Scientist: The surface this binder covers is a helix and the neighboring strands of an IraD/Gp25-like domain-containing protein. The binder is a 64-residue minibinder with two helices joined by a loop.

The target is: MEQNAALGVDLNRVTGELIFGWEHVEQCIGDFLTTFFGERIMREWYGSVVPKLMGENLTTDTIVTFFAAVTSAIEQWEPRYKVTKITPISVSRSGEFHVRIEGDYRPLALIGNFTSGSPKHLTISGAAGRGLVLI

The starting design is: MESEGEAERARRRKMNETRARFLRMMISMIEDLREMGFDSPSLSAYKRTLEEDLRETEEALRRQ

Computed backbone of the complex, before any changes:
């Protein structure tokens, strides 16, 4: 039985080195957040929200809605990570923000084993004109 | 055939538990933003909507 396949494996986007475990989860979340943010223009349901996000500084009204969508996407697309808490770290009037996401990492979830492994956190940073960055 | 009814009730309960968890996280995030000095009438109205949805979801869970 191949243990690496159960944990997930890929190449680091920057270094080209093999990555496993939590590092792989971080990269996957970063990848679909970049895709999700870049594709929001393509969806018709963005019609009421997208103008607030796409040519304006982010406001607190839109930040909450945006992170509801981000949390839902993580839970849908990354079975190894269950979001448990979202904490704003900083928000500026110009729409720059840092938000901490906390959750439960389940290393064997890809093979249907949802046993909790360890708590993990992510910080998501955003700014007008830049999009989202995982730090 | 009671077993399908039990399975459907179990799925509905889990869905409501997940919904309640998300509502609590969003309400908490709004409270944190307000403590940081970011508040608006629309954010307060959104919080009230989430609180009402949470109350309804919790009532549904109590009846199951």
């Amino acid at each position: 039985m191949e243990q690496n396949a159960a944990l997930g494996v890929d190449l680091n986007r920057v270094t080209g080195e093999l990555i496993f475990g939590w590092e792989h989860v971080e990269q996957c979340i970063g990848d679909f957040l970049t895709t999700f943010f870049g594709e929001r223009i393509m969806r018709e349901w963005y019609g009421s929200v997208v103008p607030k996000l796409m040519g304006e500084n982010l406001t607190t009204d839109t930040i909450v809605t945006f992170f509801a969508a981000v949390t839902s996407a993580i839970e849908q697309w990354e079975p190894r990570y269950k979001v448990t808490k979202i904490t704003p770290i900083s928000v500026s009037r110009s729409g720059e923000f840092h938000v901490r996401i906390e959750g439960d990492y389940r290393p064997l979830a890809l093979i249907g084993n949802f046993t909790s492994g360890s708590p993990k956190h992510l910080t998501i940073s955003g700014a007008a004109g830049r999009g989202l960055v995982l730090i | 055939m009671e077993s399908e009814g039990e399975a459907e009730r179990a799925r509905r309960r889990k869905m409501n538990e997940t919904r309640a968890r998300f509502l609590r996280m969003m309400i908490s995030m709004i409270e944190d933003l307000r403590e940081m000095g970011f508040d608006s009438p629309s954010l307060s109205a959104y919080k009230r909507t989430l609180e009402e949805d949470l109350r309804e979801t919790e009532e549904a869970l109590r009846r199951q």

Colleague: All the structures and outcomes here are computed, and none comes from an experiment. Each variant is built on and compared with the working design, the best so far. Residues we name below position 50 are the binder's, and the higher ones are the target's.

Scientist: What does L33V/S42L do, with one mutation in each helix?

Colleague: It ranks worse. Neither the start nor this variant settles into a reliable position on the target, so contacts can't explain why.

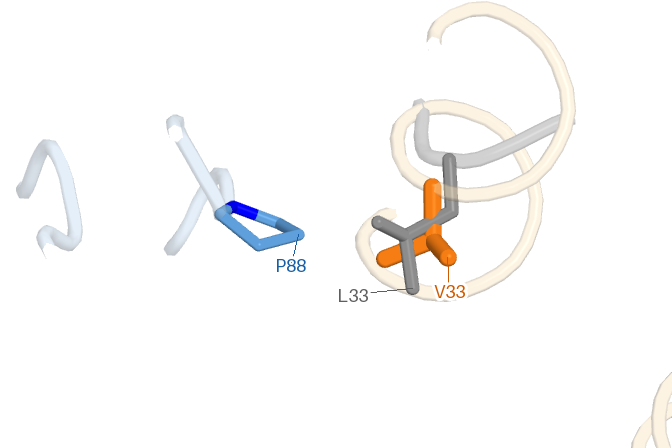
L33V near target Pro88, with the old side chain gray, the new one orange and target residues blue. In every panel, a dashed line is a polar contact in that particular model; the discussion ignores those that don't recur across predictions.

Scientist: And D32E, in the first helix?

Colleague: That is predicted to diminish binding. Glutamate keeps the charge and adds reach, but the docking remains uncertain and offers no explanation. We keep the start.

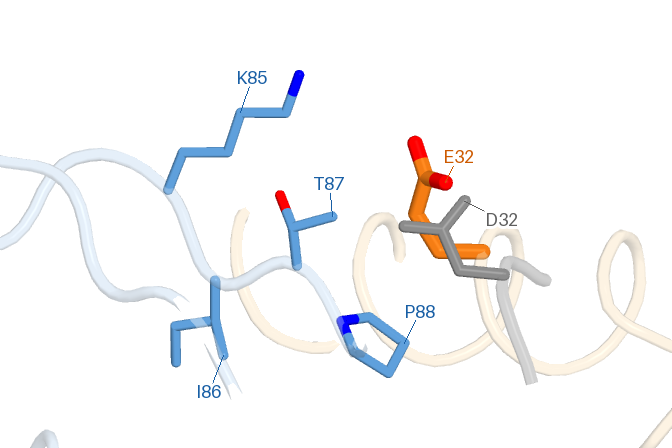
D32E beside target residues Lys85 through Pro88.

Scientist: How about F22L/F38L, in the first helix and the loop?

Colleague: The pair ranks better and becomes the working design. A credible complex appears, with Leu22 against the target's Thr71 and Leu38 against Thr60 and Val91. Leucine may fit more easily than a rigid ring, though neither mutation can take sole credit.

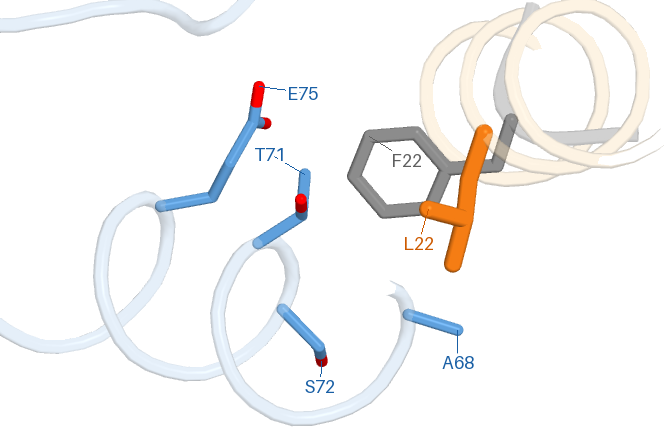
F22L with target Ala68, Thr71, Ser72 and Glu75.

Scientist: What about L43F, in the second helix?

Colleague: It ranks worse. Leu43 rests on the target's Thr60 and Asp61, and with phenylalanine the placement becomes unreliable. The ring may be too bulky there.

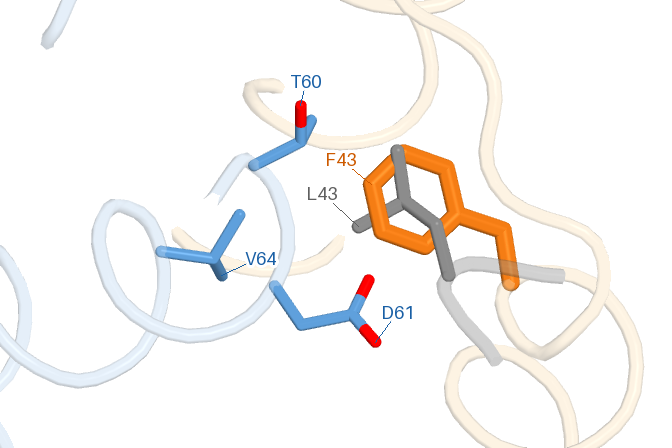
L43F with target Thr60, Asp61 and Val64.

Scientist: And L43H?

Colleague: Histidine is also predicted to diminish binding, again with no dependable complex. A polar ring fails as a nonpolar one does, which suggests leucine's shape matters. Leu43 stays.

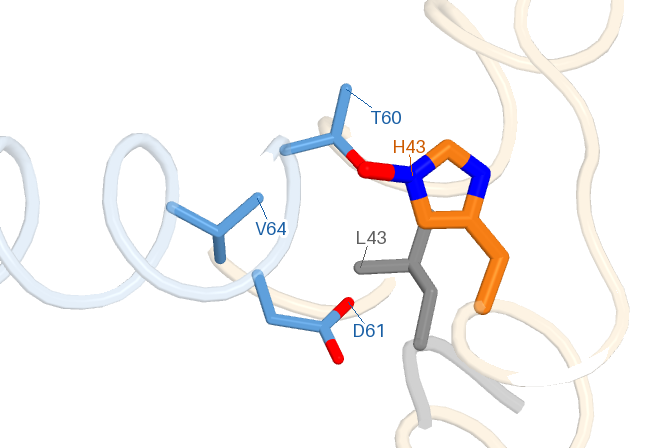
L43H with target Thr60, Asp61 and Val64.

Scientist: What happens with M25I, in the first helix?

Colleague: It is predicted to boost binding greatly, so we carry it forward. Ile25 covers the same target strand as methionine, Val83 through Ile86. Elsewhere, Thr18 gains contact with Glu75, and Met26 with Phe67. The stiffer, branched side chain may seat the whole helix more snugly.

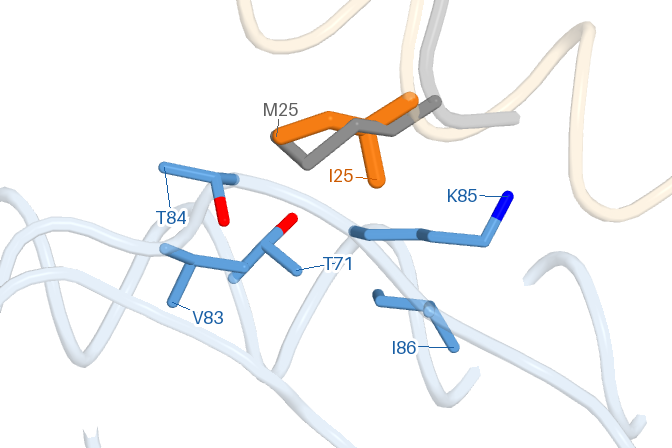
M25I with target Thr71 and Val83 through Ile86.

Scientist: Staying in that helix, R21F/M29T?

Colleague: Far worse in rank, with the docking no longer trustworthy. Arg21 forms a salt bridge to the target's Glu75 and a hydrogen bond to the Val83 backbone, despite lying against the like-charged Lys82. Met29 reaches the hydrophobic Phe67, Ile86 and Val99. Phenylalanine can't make those polar bonds, and threonine is short and polar, so either loss could be responsible.

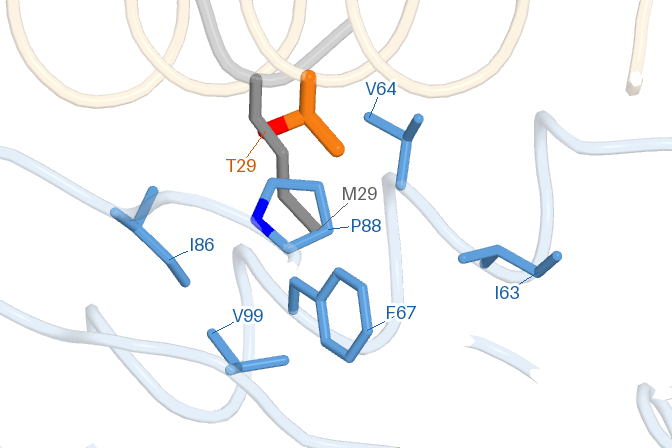
M29T with target residues including Phe67, Ile86 and Val99.

Scientist: What does L33R give?

Colleague: It is predicted to diminish binding sharply. Leu33 lies against the target's Pro88, and arginine leaves no convincing complex. A long, charged side chain probably suits that nonpolar ring poorly.

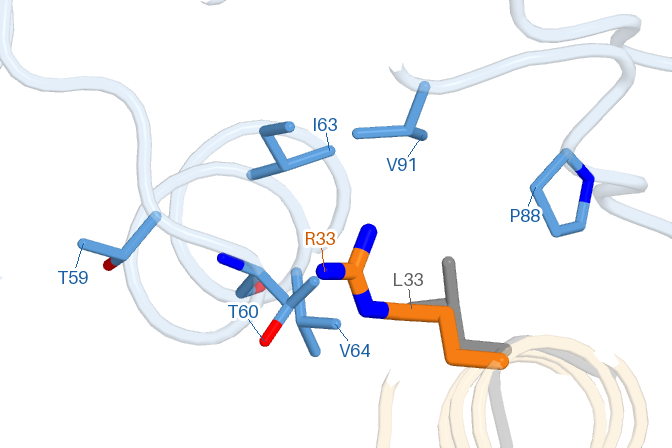
L33R with target residues including Thr60, Val64 and Pro88.

Scientist: And I30P?

Colleague: That ranks far worse, with the binder's position in doubt. Ile30 touches the target's Val64 from within the first helix. Proline lacks the backbone hydrogen a helix needs, so it likely distorts the helix as well as changing that contact.

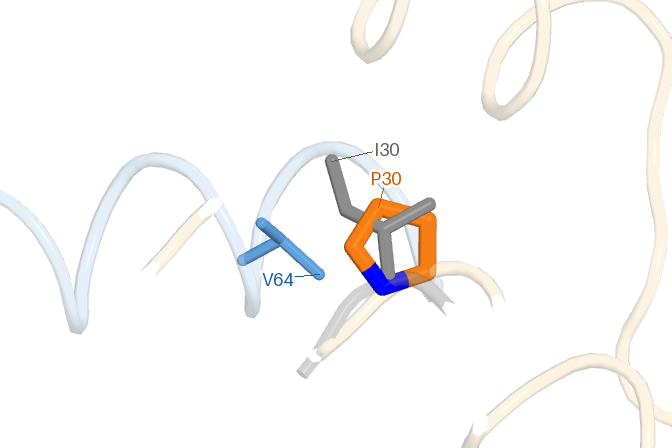
I30P beside target Val64.

Scientist: Back in the second helix, how does Y46Q fare?

Colleague: Its rank is essentially unchanged. Tyr46 leans on the target's Val64. Glutamine keeps that contact, touches Asp61, and hydrogen-bonds to Thr65 and the Asp61 backbone. Those bonds may only offset the lost ring, and we keep tyrosine.

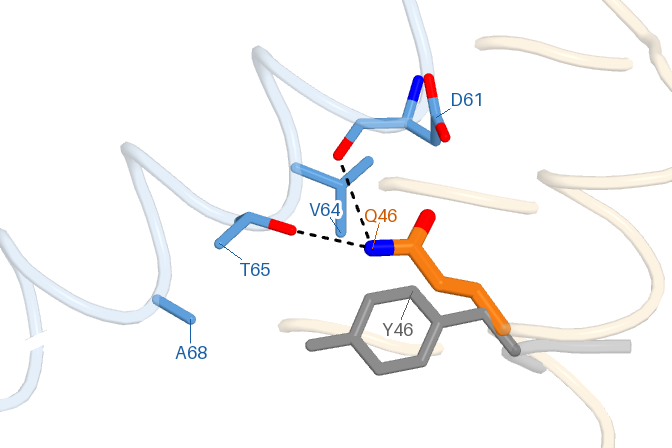
Y46Q with target Asp61, Val64, Thr65 and Ala68.

Scientist: What about revisiting position 22 with L22H?

Colleague: Histidine ranks better and joins the working design. It keeps leucine's contact with the target's Thr71 and also reaches Glu75, although Met26 loses Val64. A compact polar ring plausibly suits this threonine and glutamate patch.

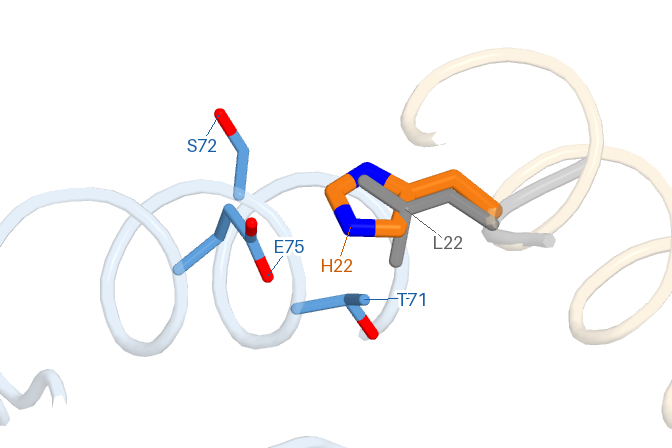
L22H with target Thr71, Ser72 and Glu75.

Scientist: And M36L, at the end of the first helix?

Colleague: It is predicted to diminish binding. Met36 spans the target's Pro88 and Ser90, while the shorter leucine reaches only Pro88. Thr18 also loses Glu75, and Ile25 loses Lys85. His22 trades its packing against Glu75 for a hydrogen bond and Met26 regains Val64, but that apparently doesn't compensate.

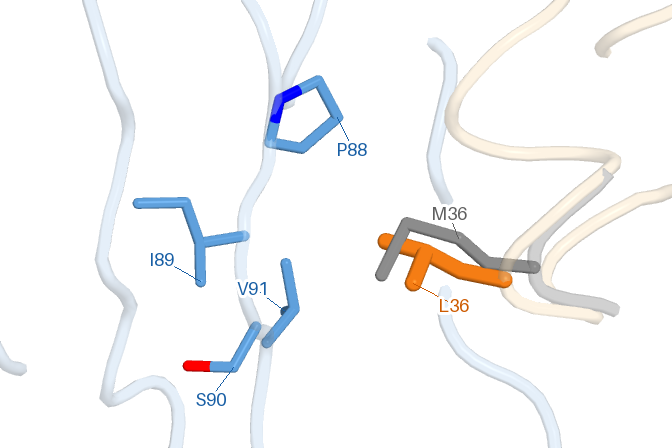
M36L with target residues Pro88 through Val91.

Scientist: What comes of I25E/L43K?

Colleague: The variant ranks far worse and can't be placed reliably. Charges replace both Ile25, on the target strand, and Leu43, against Thr60 and Asp61. Burying either could be costly, even with Asp61 near the lysine, but their effects can't be separated.

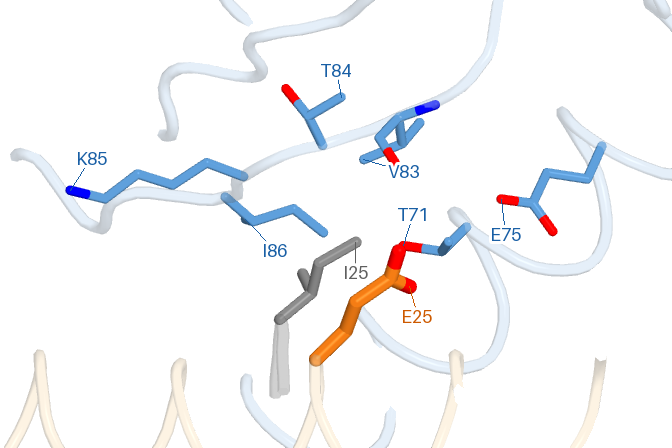
I25E with target Thr71, Glu75 and Val83 through Ile86.

Scientist: How does S42A do, in the second helix?

Colleague: Predicted binding holds about level. Ser42 hydrogen-bonds to the target's Asp61, which alanine only grazes, while Met29 gains contact with Pro88. The bond seems dispensable, but without a gain we keep serine.

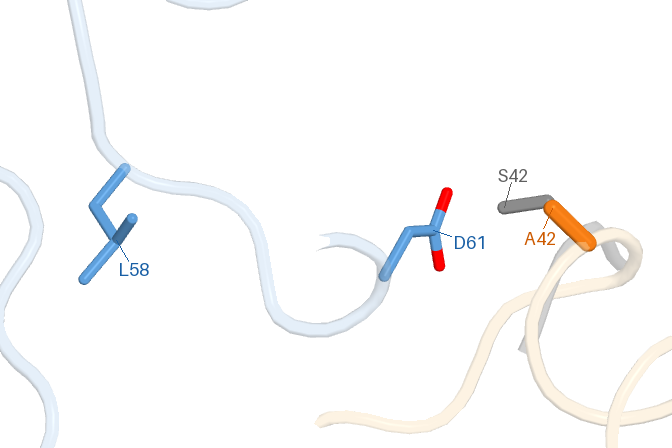
S42A with target Leu58 and Asp61.

Scientist: And M26L, in the first helix?

Colleague: It ranks about the same. Met26 touches the target's Phe67 and Ala68, and leucine retains just Ala68. The position appears to tolerate a shorter hydrophobic side chain. Methionine stays.

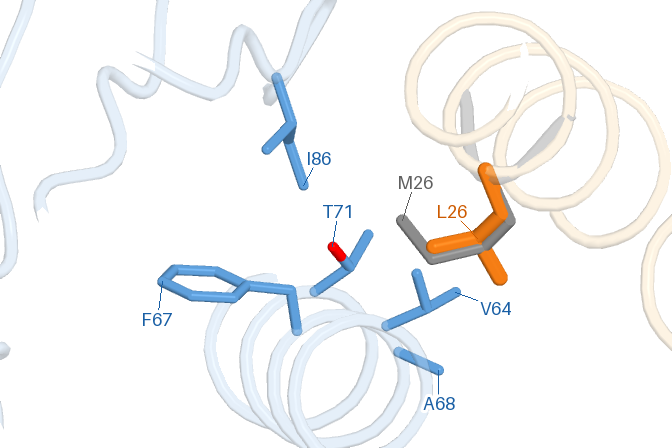
M26L with target residues including Phe67 and Ala68.

Scientist: What about G37S/L38Y, in the loop?

Colleague: Together they rank worse. Neither glycine nor serine at 37 makes lasting contact with the target. Tyr38 keeps leucine's contacts with Thr60 and Val91 and adds a hydrogen bond to the Val91 backbone. Met29 gains Ile63 and Pro88, while Met26 loses Phe67. These contacts don't clearly explain the drop; losing glycine's flexibility or adding a ring might strain the loop.

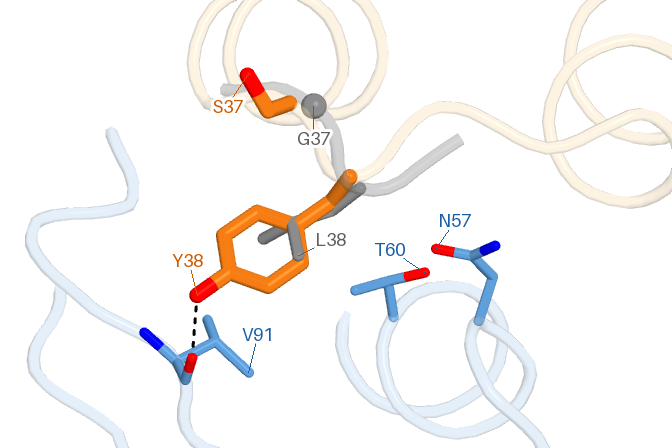
G37S/L38Y with target Asn57, Thr60 and Val91.

Scientist: So which design ranks best overall?

Colleague: The one carrying F22H/M25I/F38L. It ranks far better than the start and has a confidently modelled interface.

Its sequence is: MESEGEAERARRRKMNETRARHLRIMISMIEDLREMGLDSPSLSAYKRTLEEDLRETEEALRRQ

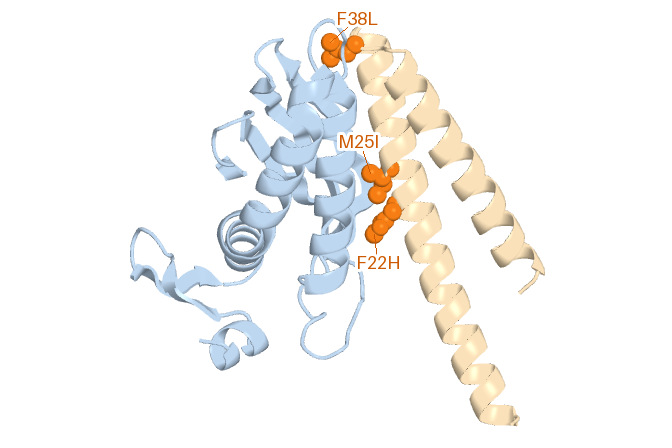
The final complex, with the target pale blue, the binder pale orange and the side chains that differ from the start as orange spheres.

Scientist: What does this target want from a binder?

Colleague: The predictions favor a helix laying hydrophobic side chains between the target's helix and strands. Branched Ile25 covers Val83 through Ile86, long Met29 reaches Phe67, Ile86 and Val99, and Ile30 meets Val64. Leu33 and Met36 cover Pro88, with methionine extending to Ser90. Leucines at 38 and 43 flank Thr60.

Around the target's Glu75 they favor polar partners, His22 and probably Arg21. Binder positions 26, 42 and 46 tolerate the substitutions tried, and extra hydrogen bonds don't guarantee a better rank. The predictions argue against charge at the hydrophobic contacts, rings at 43, a shorter side chain at 36 and proline within the first helix.